# Fitting a minibinder to a DUF3870 protein

A phenylalanine ring stands out from a strand of our target, a DUF3870 domain-containing protein from Bacillales. Facing it is a 65-residue helical minibinder. Every structure and binding outcome here is computed, not measured.

Target: MTNVPLPRYTDDAYILATGFAQLPKGTPLTDSQKMFACSLVMDSRTDLVVDASFTFLMGLNEEFIRGLVIGAYLPAEWEKLQATIRKRALVPTQGTVLQALRSALDRYLEGKQQV

Starting binder: GFEEIVRILGSEEVARQMYDAWQRFRAEGTLRALKRFLREMLRIAEENGVSPDAIIRFYDYVMNQ

Computed backbone of the complex, before any changes:
Amino acid sequence: MTNVPLPRYTDDAYILATGFAQLPKGTPLTDSQKMFACSLVMDSRTDLVVDASFTFLMGLNEEFIRGLVIGAYLPAEWEKLQATIRKRALVPTQGTVLQALRSALDRYLEGKQQV
Amino acid sequence: GFEEIVRILGSEEVARQMYDAWQRFRAEGTLRALKRFLREMLRIAEENGVSPDAIIRFYDYVMNQ
Repeated sequence: MTNVPLPRYTDDAYILATGFAQLPKGTPLTDSQKMFACSLVMDSRTDLVVDASFTFLMGLNEEFIRGLVIGAYLPAEWEKLQATIRKRALVPTQGTVLQALRSALDRYLEGKQQV
Repeated sequence: GFEEIVRILGSEEVARQMYDAWQRFRAEGTLRALKRFLREMLRIAEENGVSPDAIIRFYDYVMNQ
């Protein structure tokens, strides 16, 4: 594992996982490859999401979505979380948020298996 | 090192921008700095037409240093 420091998360059980999703292309005349990222800090002993961060969200939207995600147990509560986000986070990037979030979760599960 | 980043990204100019952004994250080392690095990395990639695969390989490379 890298030695990228995250001082608040010094316990070996904490795992940082980052996932990516693609946003729709830009104009028809240019091929923009816009990507969206989600980072999760997971407690690997319990599968608890202890922190989350998202790129390219307005601050209020990020804080609201963070509030839905932090405290979830994943993957066990994935369907419940996904349904909650679909129901309560009525934002244009909702689908991309869910894709990036799932990507981060999959990275976590892959990394946890390799311990 | 930097030479591998150039190989992954296919451009020394793009690699320099990505490396500088990563160095700023590394110097601070917080989740807020990671978010900033991710935003900047993805902006640089968009502006320079870097493929999603290259972005992911770059990120995985530097985060495993």

That ring is the target's Phe20. Each trial swaps binder residues and is compared with the working design, the best so far. Only improvements carry forward.

## Helices 3 and 4 and their connecting loop

Problem: Rate leucine in place of Ser51 as positive, negative or null for affinity.

Solution: Null, the prediction says. This loop serine only grazes target Gln33, and leucine finds no lasting contact.

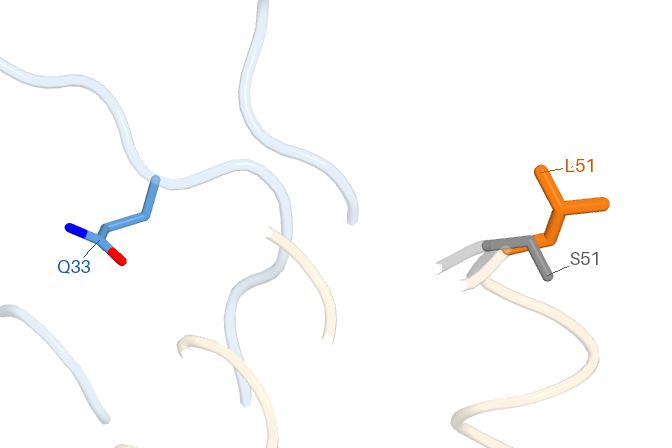
Leucine (orange) replaces Ser51 (gray) near target Gln33 (blue). The close-ups each come from a single predicted structure, whose polar contacts are dashed; the description keeps to bonds found in a majority of the models.

Problem: What happens to binding with tyrosine in place of Leu42, arginine in place of Pro52 and glutamine in place of Ile56?

Solution: It is predicted to fall sharply. The original residues all rest against target Met35, and the variant cannot be placed reliably. Added polarity may suit this greasy patch poorly, but no swap is isolated.

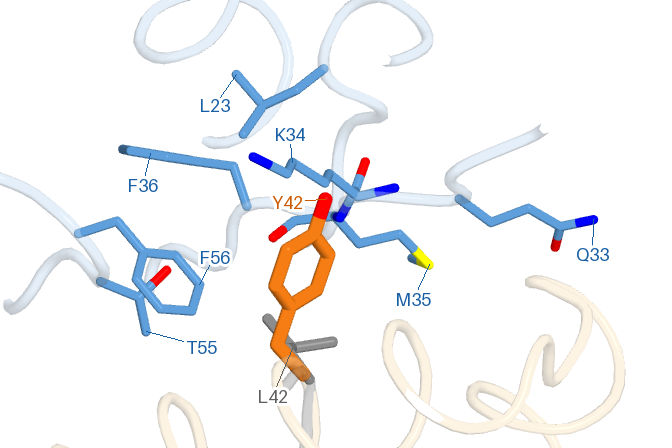
Tyrosine replaces Leu42 near target Met35 and Phe36, overlaid on the earlier pose.

Problem: Up, down or flat: how does glycine in place of Glu46 affect binding?

Solution: Flat, as modelled. Helix 3 loses a hydrogen bond to target Ser32 and contact with target Lys34, while binder Leu31 reaches target Val41, perhaps compensating.

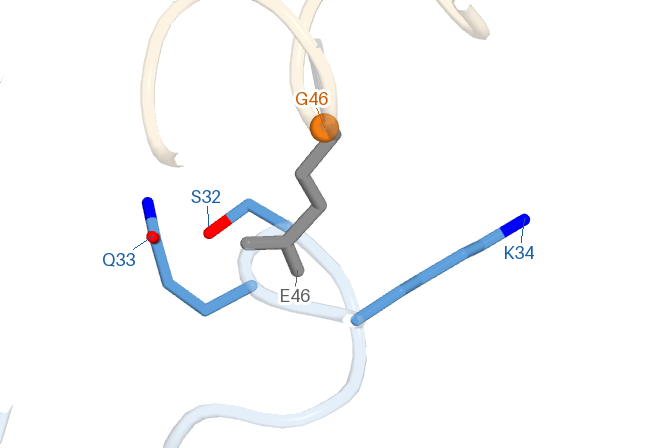
Glycine replaces Glu46 near target Ser32 and Lys34.

Problem: Good or bad for binding: phenylalanine in place of Ser51?

Solution: Neither, by prediction. Like serine, the ring merely brushes target Gln33, suggesting this position contributes little.

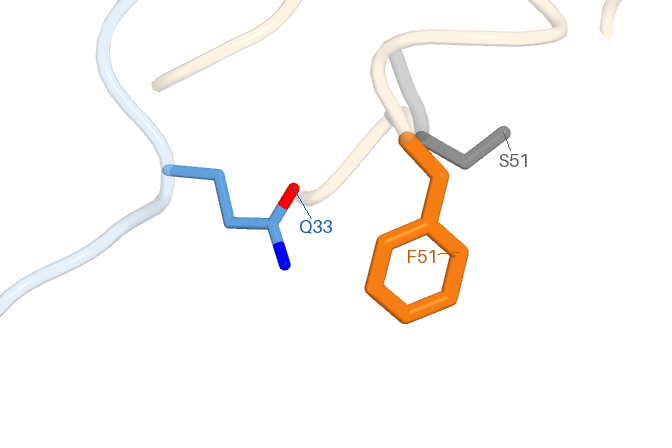
Phenylalanine replaces Ser51 beside target Gln33.

Problem: Do aspartate in place of Met41, valine in place of Leu42 and alanine in place of Pro52 compromise recognition?

Solution: Yes, predicted recognition suffers badly, with no dependable pose. Binder Met41 and Leu42 normally cover target Phe20, so added charge and smaller side chains may both cost.

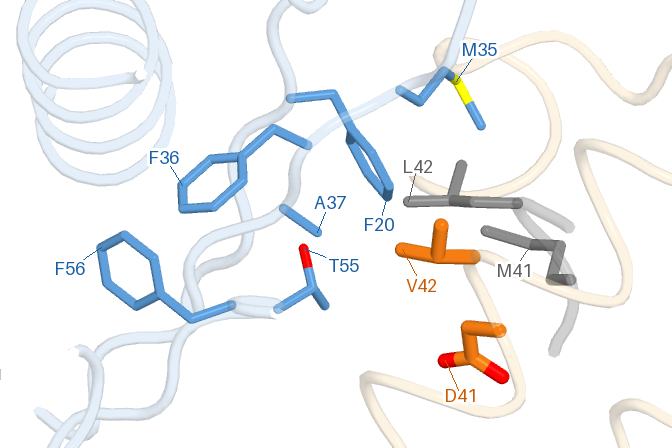
Valine replaces Leu42 and aspartate replaces Met41 near target Phe20 and Met35.

Problem: Does it hurt or help to put serine in place of Gly1, glutamate in place of Arg32 and tryptophan in place of Tyr59?

Solution: It hurts predicted binding, and the pose becomes uncertain. Of the originals, only Tyr59 steadily touches the target, at Thr18 and Phe20. Tryptophan may fit poorly there, though it is not tested alone.

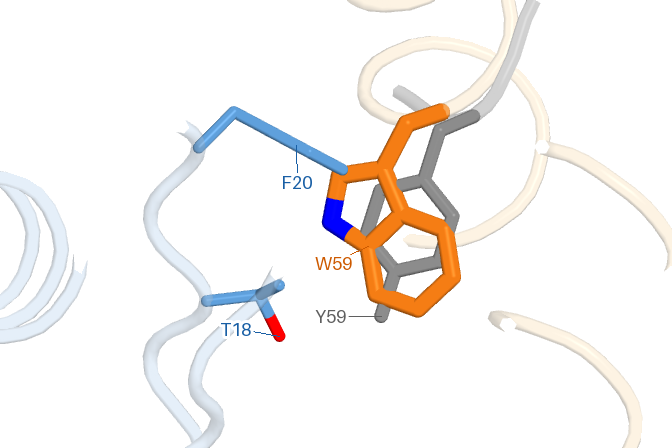
Tryptophan replaces Tyr59 beside target Thr18 and Phe20.

Problem: Positive, negative or null for affinity: glutamine in place of both Arg39 and Asp60, with phenylalanine in place of Tyr59?

Solution: Positive, as computed, and this becomes the working design. Binder Gln39 keeps arginine's contacts and adds a hydrogen bond to the backbone of target Phe56. That may outweigh the losses, including position 59's hydrogen bond to target Thr18 and position 60's salt bridge to target Arg107, but no single swap can take credit.

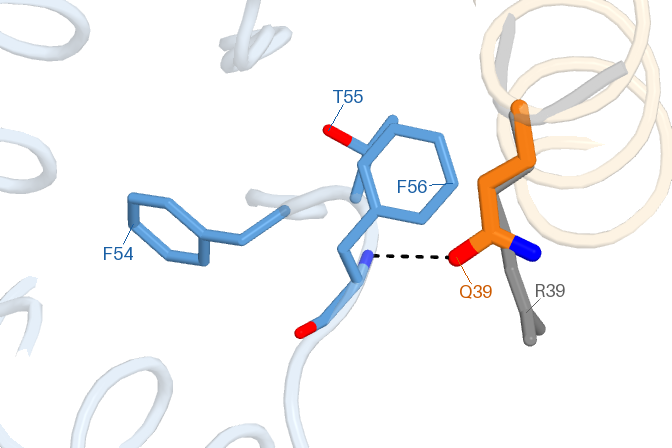
Glutamine replaces Arg39 near target Thr55 and Phe56.

Problem: What happens to binding with phenylalanine in place of Leu42?

Solution: It is expected to rise, and the swap is kept. From helix 3, the ring retains target Phe20, Met35 and Phe36 as neighbours and trades target Phe56 for Ala37. It plausibly fills this hydrophobic surface better.

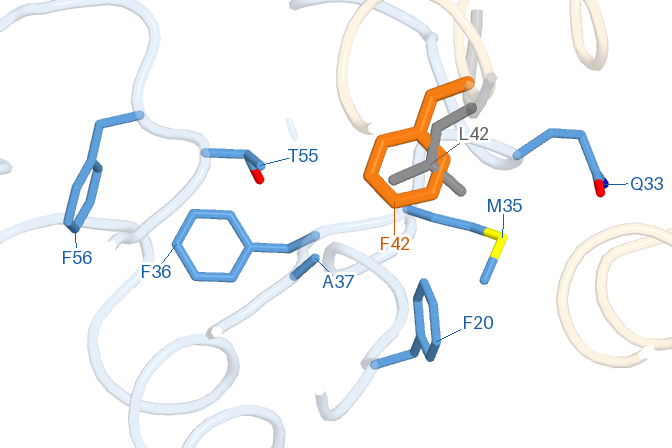
Phenylalanine replaces Leu42 among target Phe20, Met35, Phe36 and Ala37.

## Where helix 2 meets helix 3

Problem: Up, down or flat: where does aspartate in place of Leu31 send binding?

Solution: Far down, in the prediction. Leucine lies against the target strand at Asp51, Ala52 and Ser53, whereas the variant has no trustworthy pose. Aspartate probably sacrifices that packing and repels target Asp51.

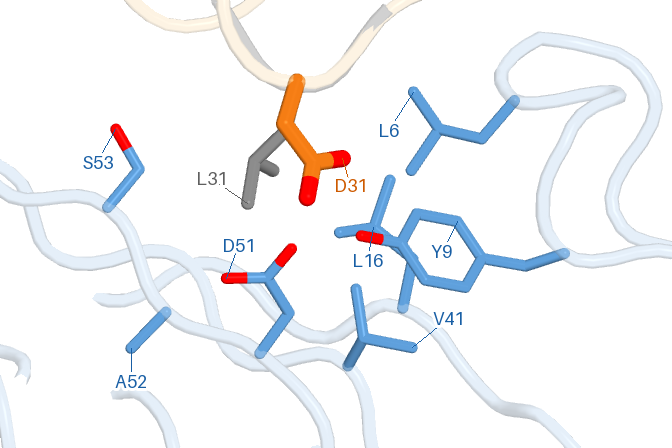
Aspartate replaces Leu31 near target Asp51 and Ser53, overlaid on the earlier pose.

Problem: Good or bad for binding: valine in place of Phe25?

Solution: Bad, as modelled. The ring reaches from helix 2 to the target's loop residues Pro5 and Leu6. Valine, apparently too short, holds no contact.

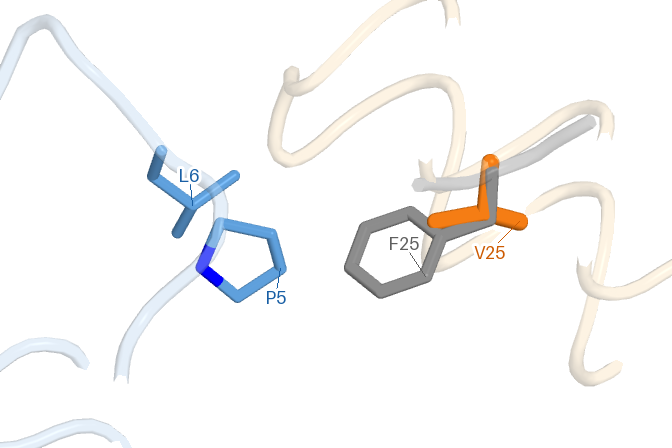
Valine replaces Phe25 near target Pro5 and Leu6.

## Across the target's strands

Problem: Do leucine in place of Phe42, valine in place of Ile55 and tyrosine in place of Phe59 compromise recognition?

Solution: Yes, severely, by prediction. Position 42 loses target Phe20 and Ala37, while valine still meets target Met35 and tyrosine hydrogen-bonds to target Thr18. Undoing the earlier gain at 42 probably contributes.

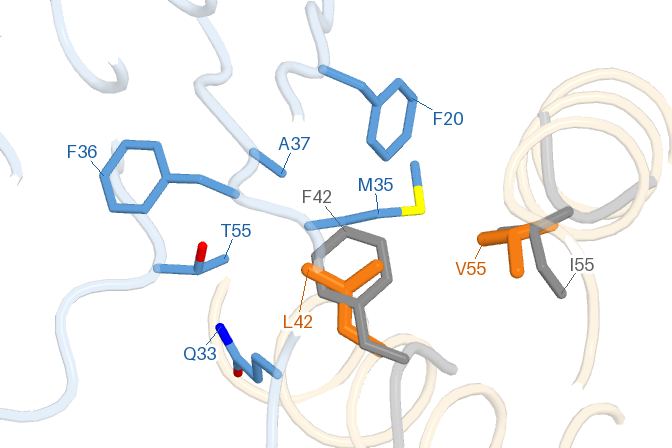
Leucine replaces Phe42 and valine replaces Ile55 near target Phe20 and Met35.

Problem: Does serine in place of Leu34 hurt or help?

Solution: It hurts computed binding. This helix 3 leucine nestles against target Leu16, while small, polar serine only skims target Ser39. Lost hydrophobic contact is the likely cost.

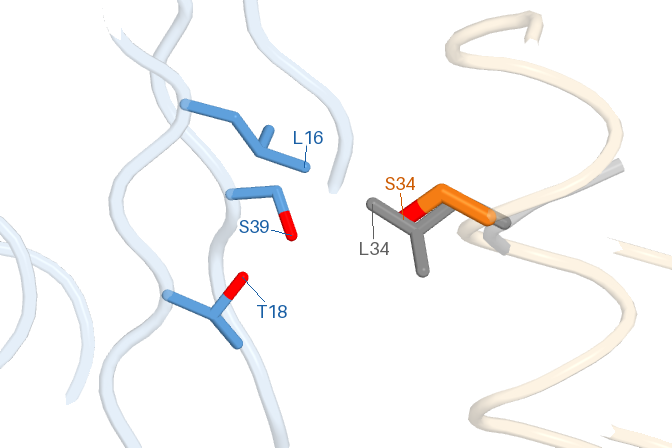
Serine replaces Leu34 near target Leu16 and Ser39.

Problem: Positive, negative or null for affinity: methionine in place of Gly29, valine in place of Leu31 and histidine in place of Gln39?

Solution: Strongly negative, as predicted. Methionine finds no stable partner from its loop, valine barely reaches the strand that leucine covered, and histidine loses the backbone hydrogen bond to target Phe56. Their effects cannot be separated.

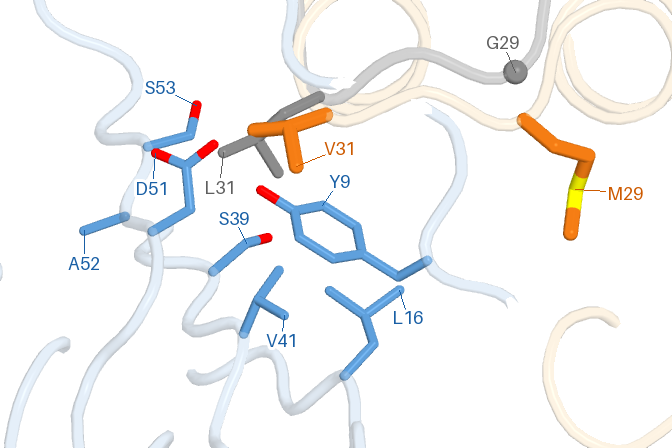
Valine replaces Leu31 and methionine replaces Gly29, with target Val41, Asp51 and Ser53 shown.

Problem: What happens to binding with methionine in place of Phe42?

Solution: It is expected to drop steeply. Methionine keeps target Met35 and Phe36 and gains Thr55, but loses Phe20 and Ala37. Binder Ile55 also leaves target Met35. A flexible hydrophobic chain seems a poor substitute for a flat ring.

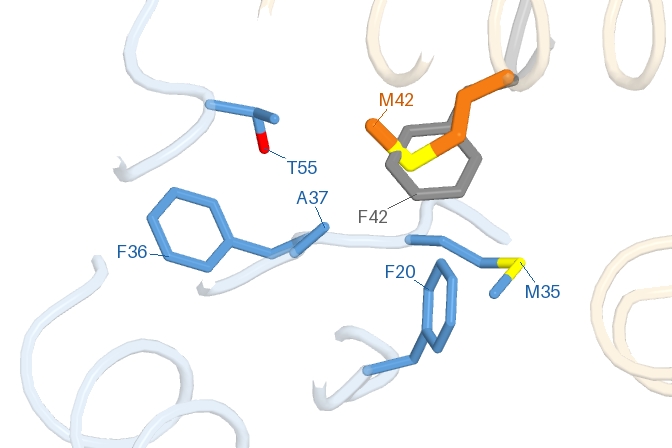
Methionine replaces Phe42 among target Phe20, Met35 and Thr55.

Problem: Up, down or flat: how does isoleucine in place of Phe59 affect binding?

Solution: Well down, with a large predicted loss. This helix 4 position lets go of target Thr18 and Phe20, and binder Leu38 and Met41 lose contacts too. The ring may help seat both helices.

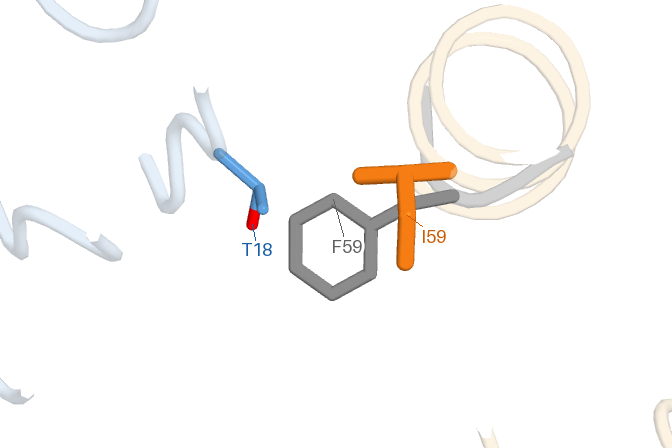
Isoleucine replaces Phe59 near target Thr18, with the old binder overlaid on the new pose.

Problem: Good or bad for binding: tyrosine in place of Phe59?

Solution: Good, by prediction, so tyrosine returns to the working design. The ring still touches target Thr18 and Phe20, and the restored hydrogen bond to Thr18 probably explains the gain. A helpful swap can hide in a losing combination, as this one did earlier.

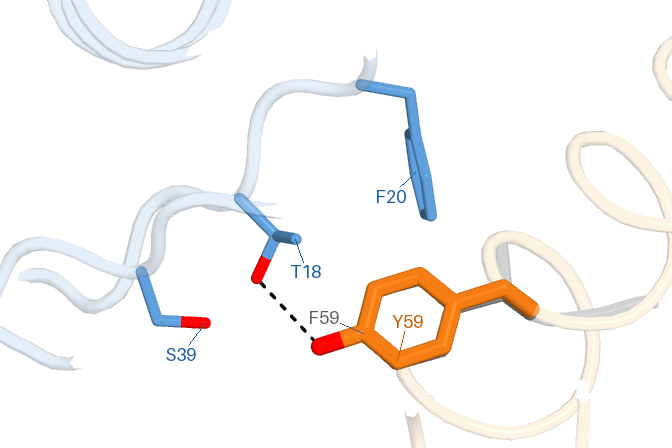
Tyrosine replaces Phe59 beside target Thr18 and Phe20.

## The charged rim

Problem: Do isoleucine in place of Lys35, proline in place of Glu46 and tyrosine in place of Gln60 compromise recognition?

Solution: Yes, modelled recognition is much poorer. Salt bridges from binder Lys35 to target Glu62 and binder Glu46 to target Lys34 vanish, and proline may distort helix 3. Tyrosine's new contacts, including a hydrogen bond to the backbone of target Thr18, apparently cannot compensate.

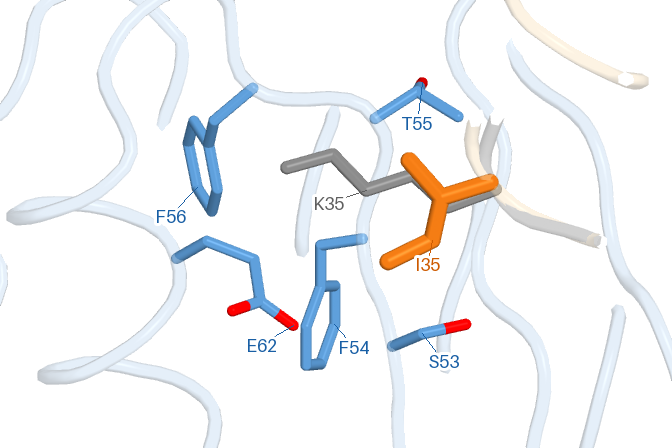
Isoleucine replaces Lys35 near target Ser53, Thr55 and Glu62.

Problem: Does it hurt or help to put serine in place of Glu13, histidine in place of Tyr59 and aspartate in place of Gln60?

Solution: It hurts expected binding. Aspartate regains the salt bridge to target Arg107, but histidine lacks the hydrogen bond to target Thr18 and binder Leu38 loses packing, which may matter more. Position 13 has no stable target contact either way.

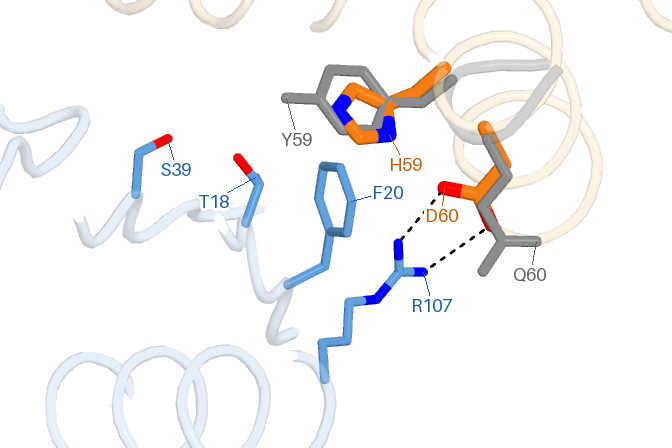
Histidine replaces Tyr59 and aspartate replaces Gln60 near target Thr18, Phe20 and Arg107.

## The whole interface

The best design carries glutamine in place of Arg39 and Asp60, and phenylalanine in place of Leu42. It is predicted to bind far better than the start, with a confidently modelled interface.

Final binder: GFEEIVRILGSEEVARQMYDAWQRFRAEGTLRALKRFLQEMFRIAEENGVSPDAIIRFYQYVMNQ

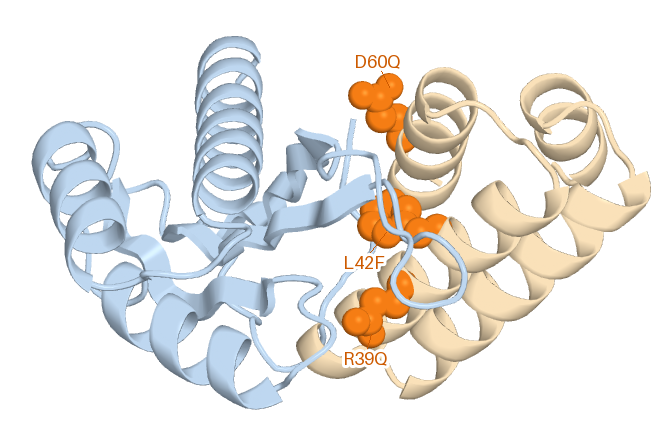
The final complex shows the target in pale blue, the binder in pale orange and the changed side chains as orange spheres.

The predictions favor aromatic rings against target Phe20: phenylalanine at binder position 42, and tyrosine at 59, where it also hydrogen-bonds to target Thr18. Farther along, they favor the binder's sizeable hydrophobic Phe25, Leu31 and Leu34.

Binder Leu38, Met41, Pro52, Ile55 and Ile56 complete the nonpolar face, while Lys35 pairs with target Glu62 and Gln39 bonds to the target's backbone, though none of these is tested alone. Binder positions 46 and 51 tolerate the single swaps tried.

The predictions argue against giving up either central ring, shortening the hydrophobic side chains at 25 and 34, or placing a negative charge opposite target Asp51.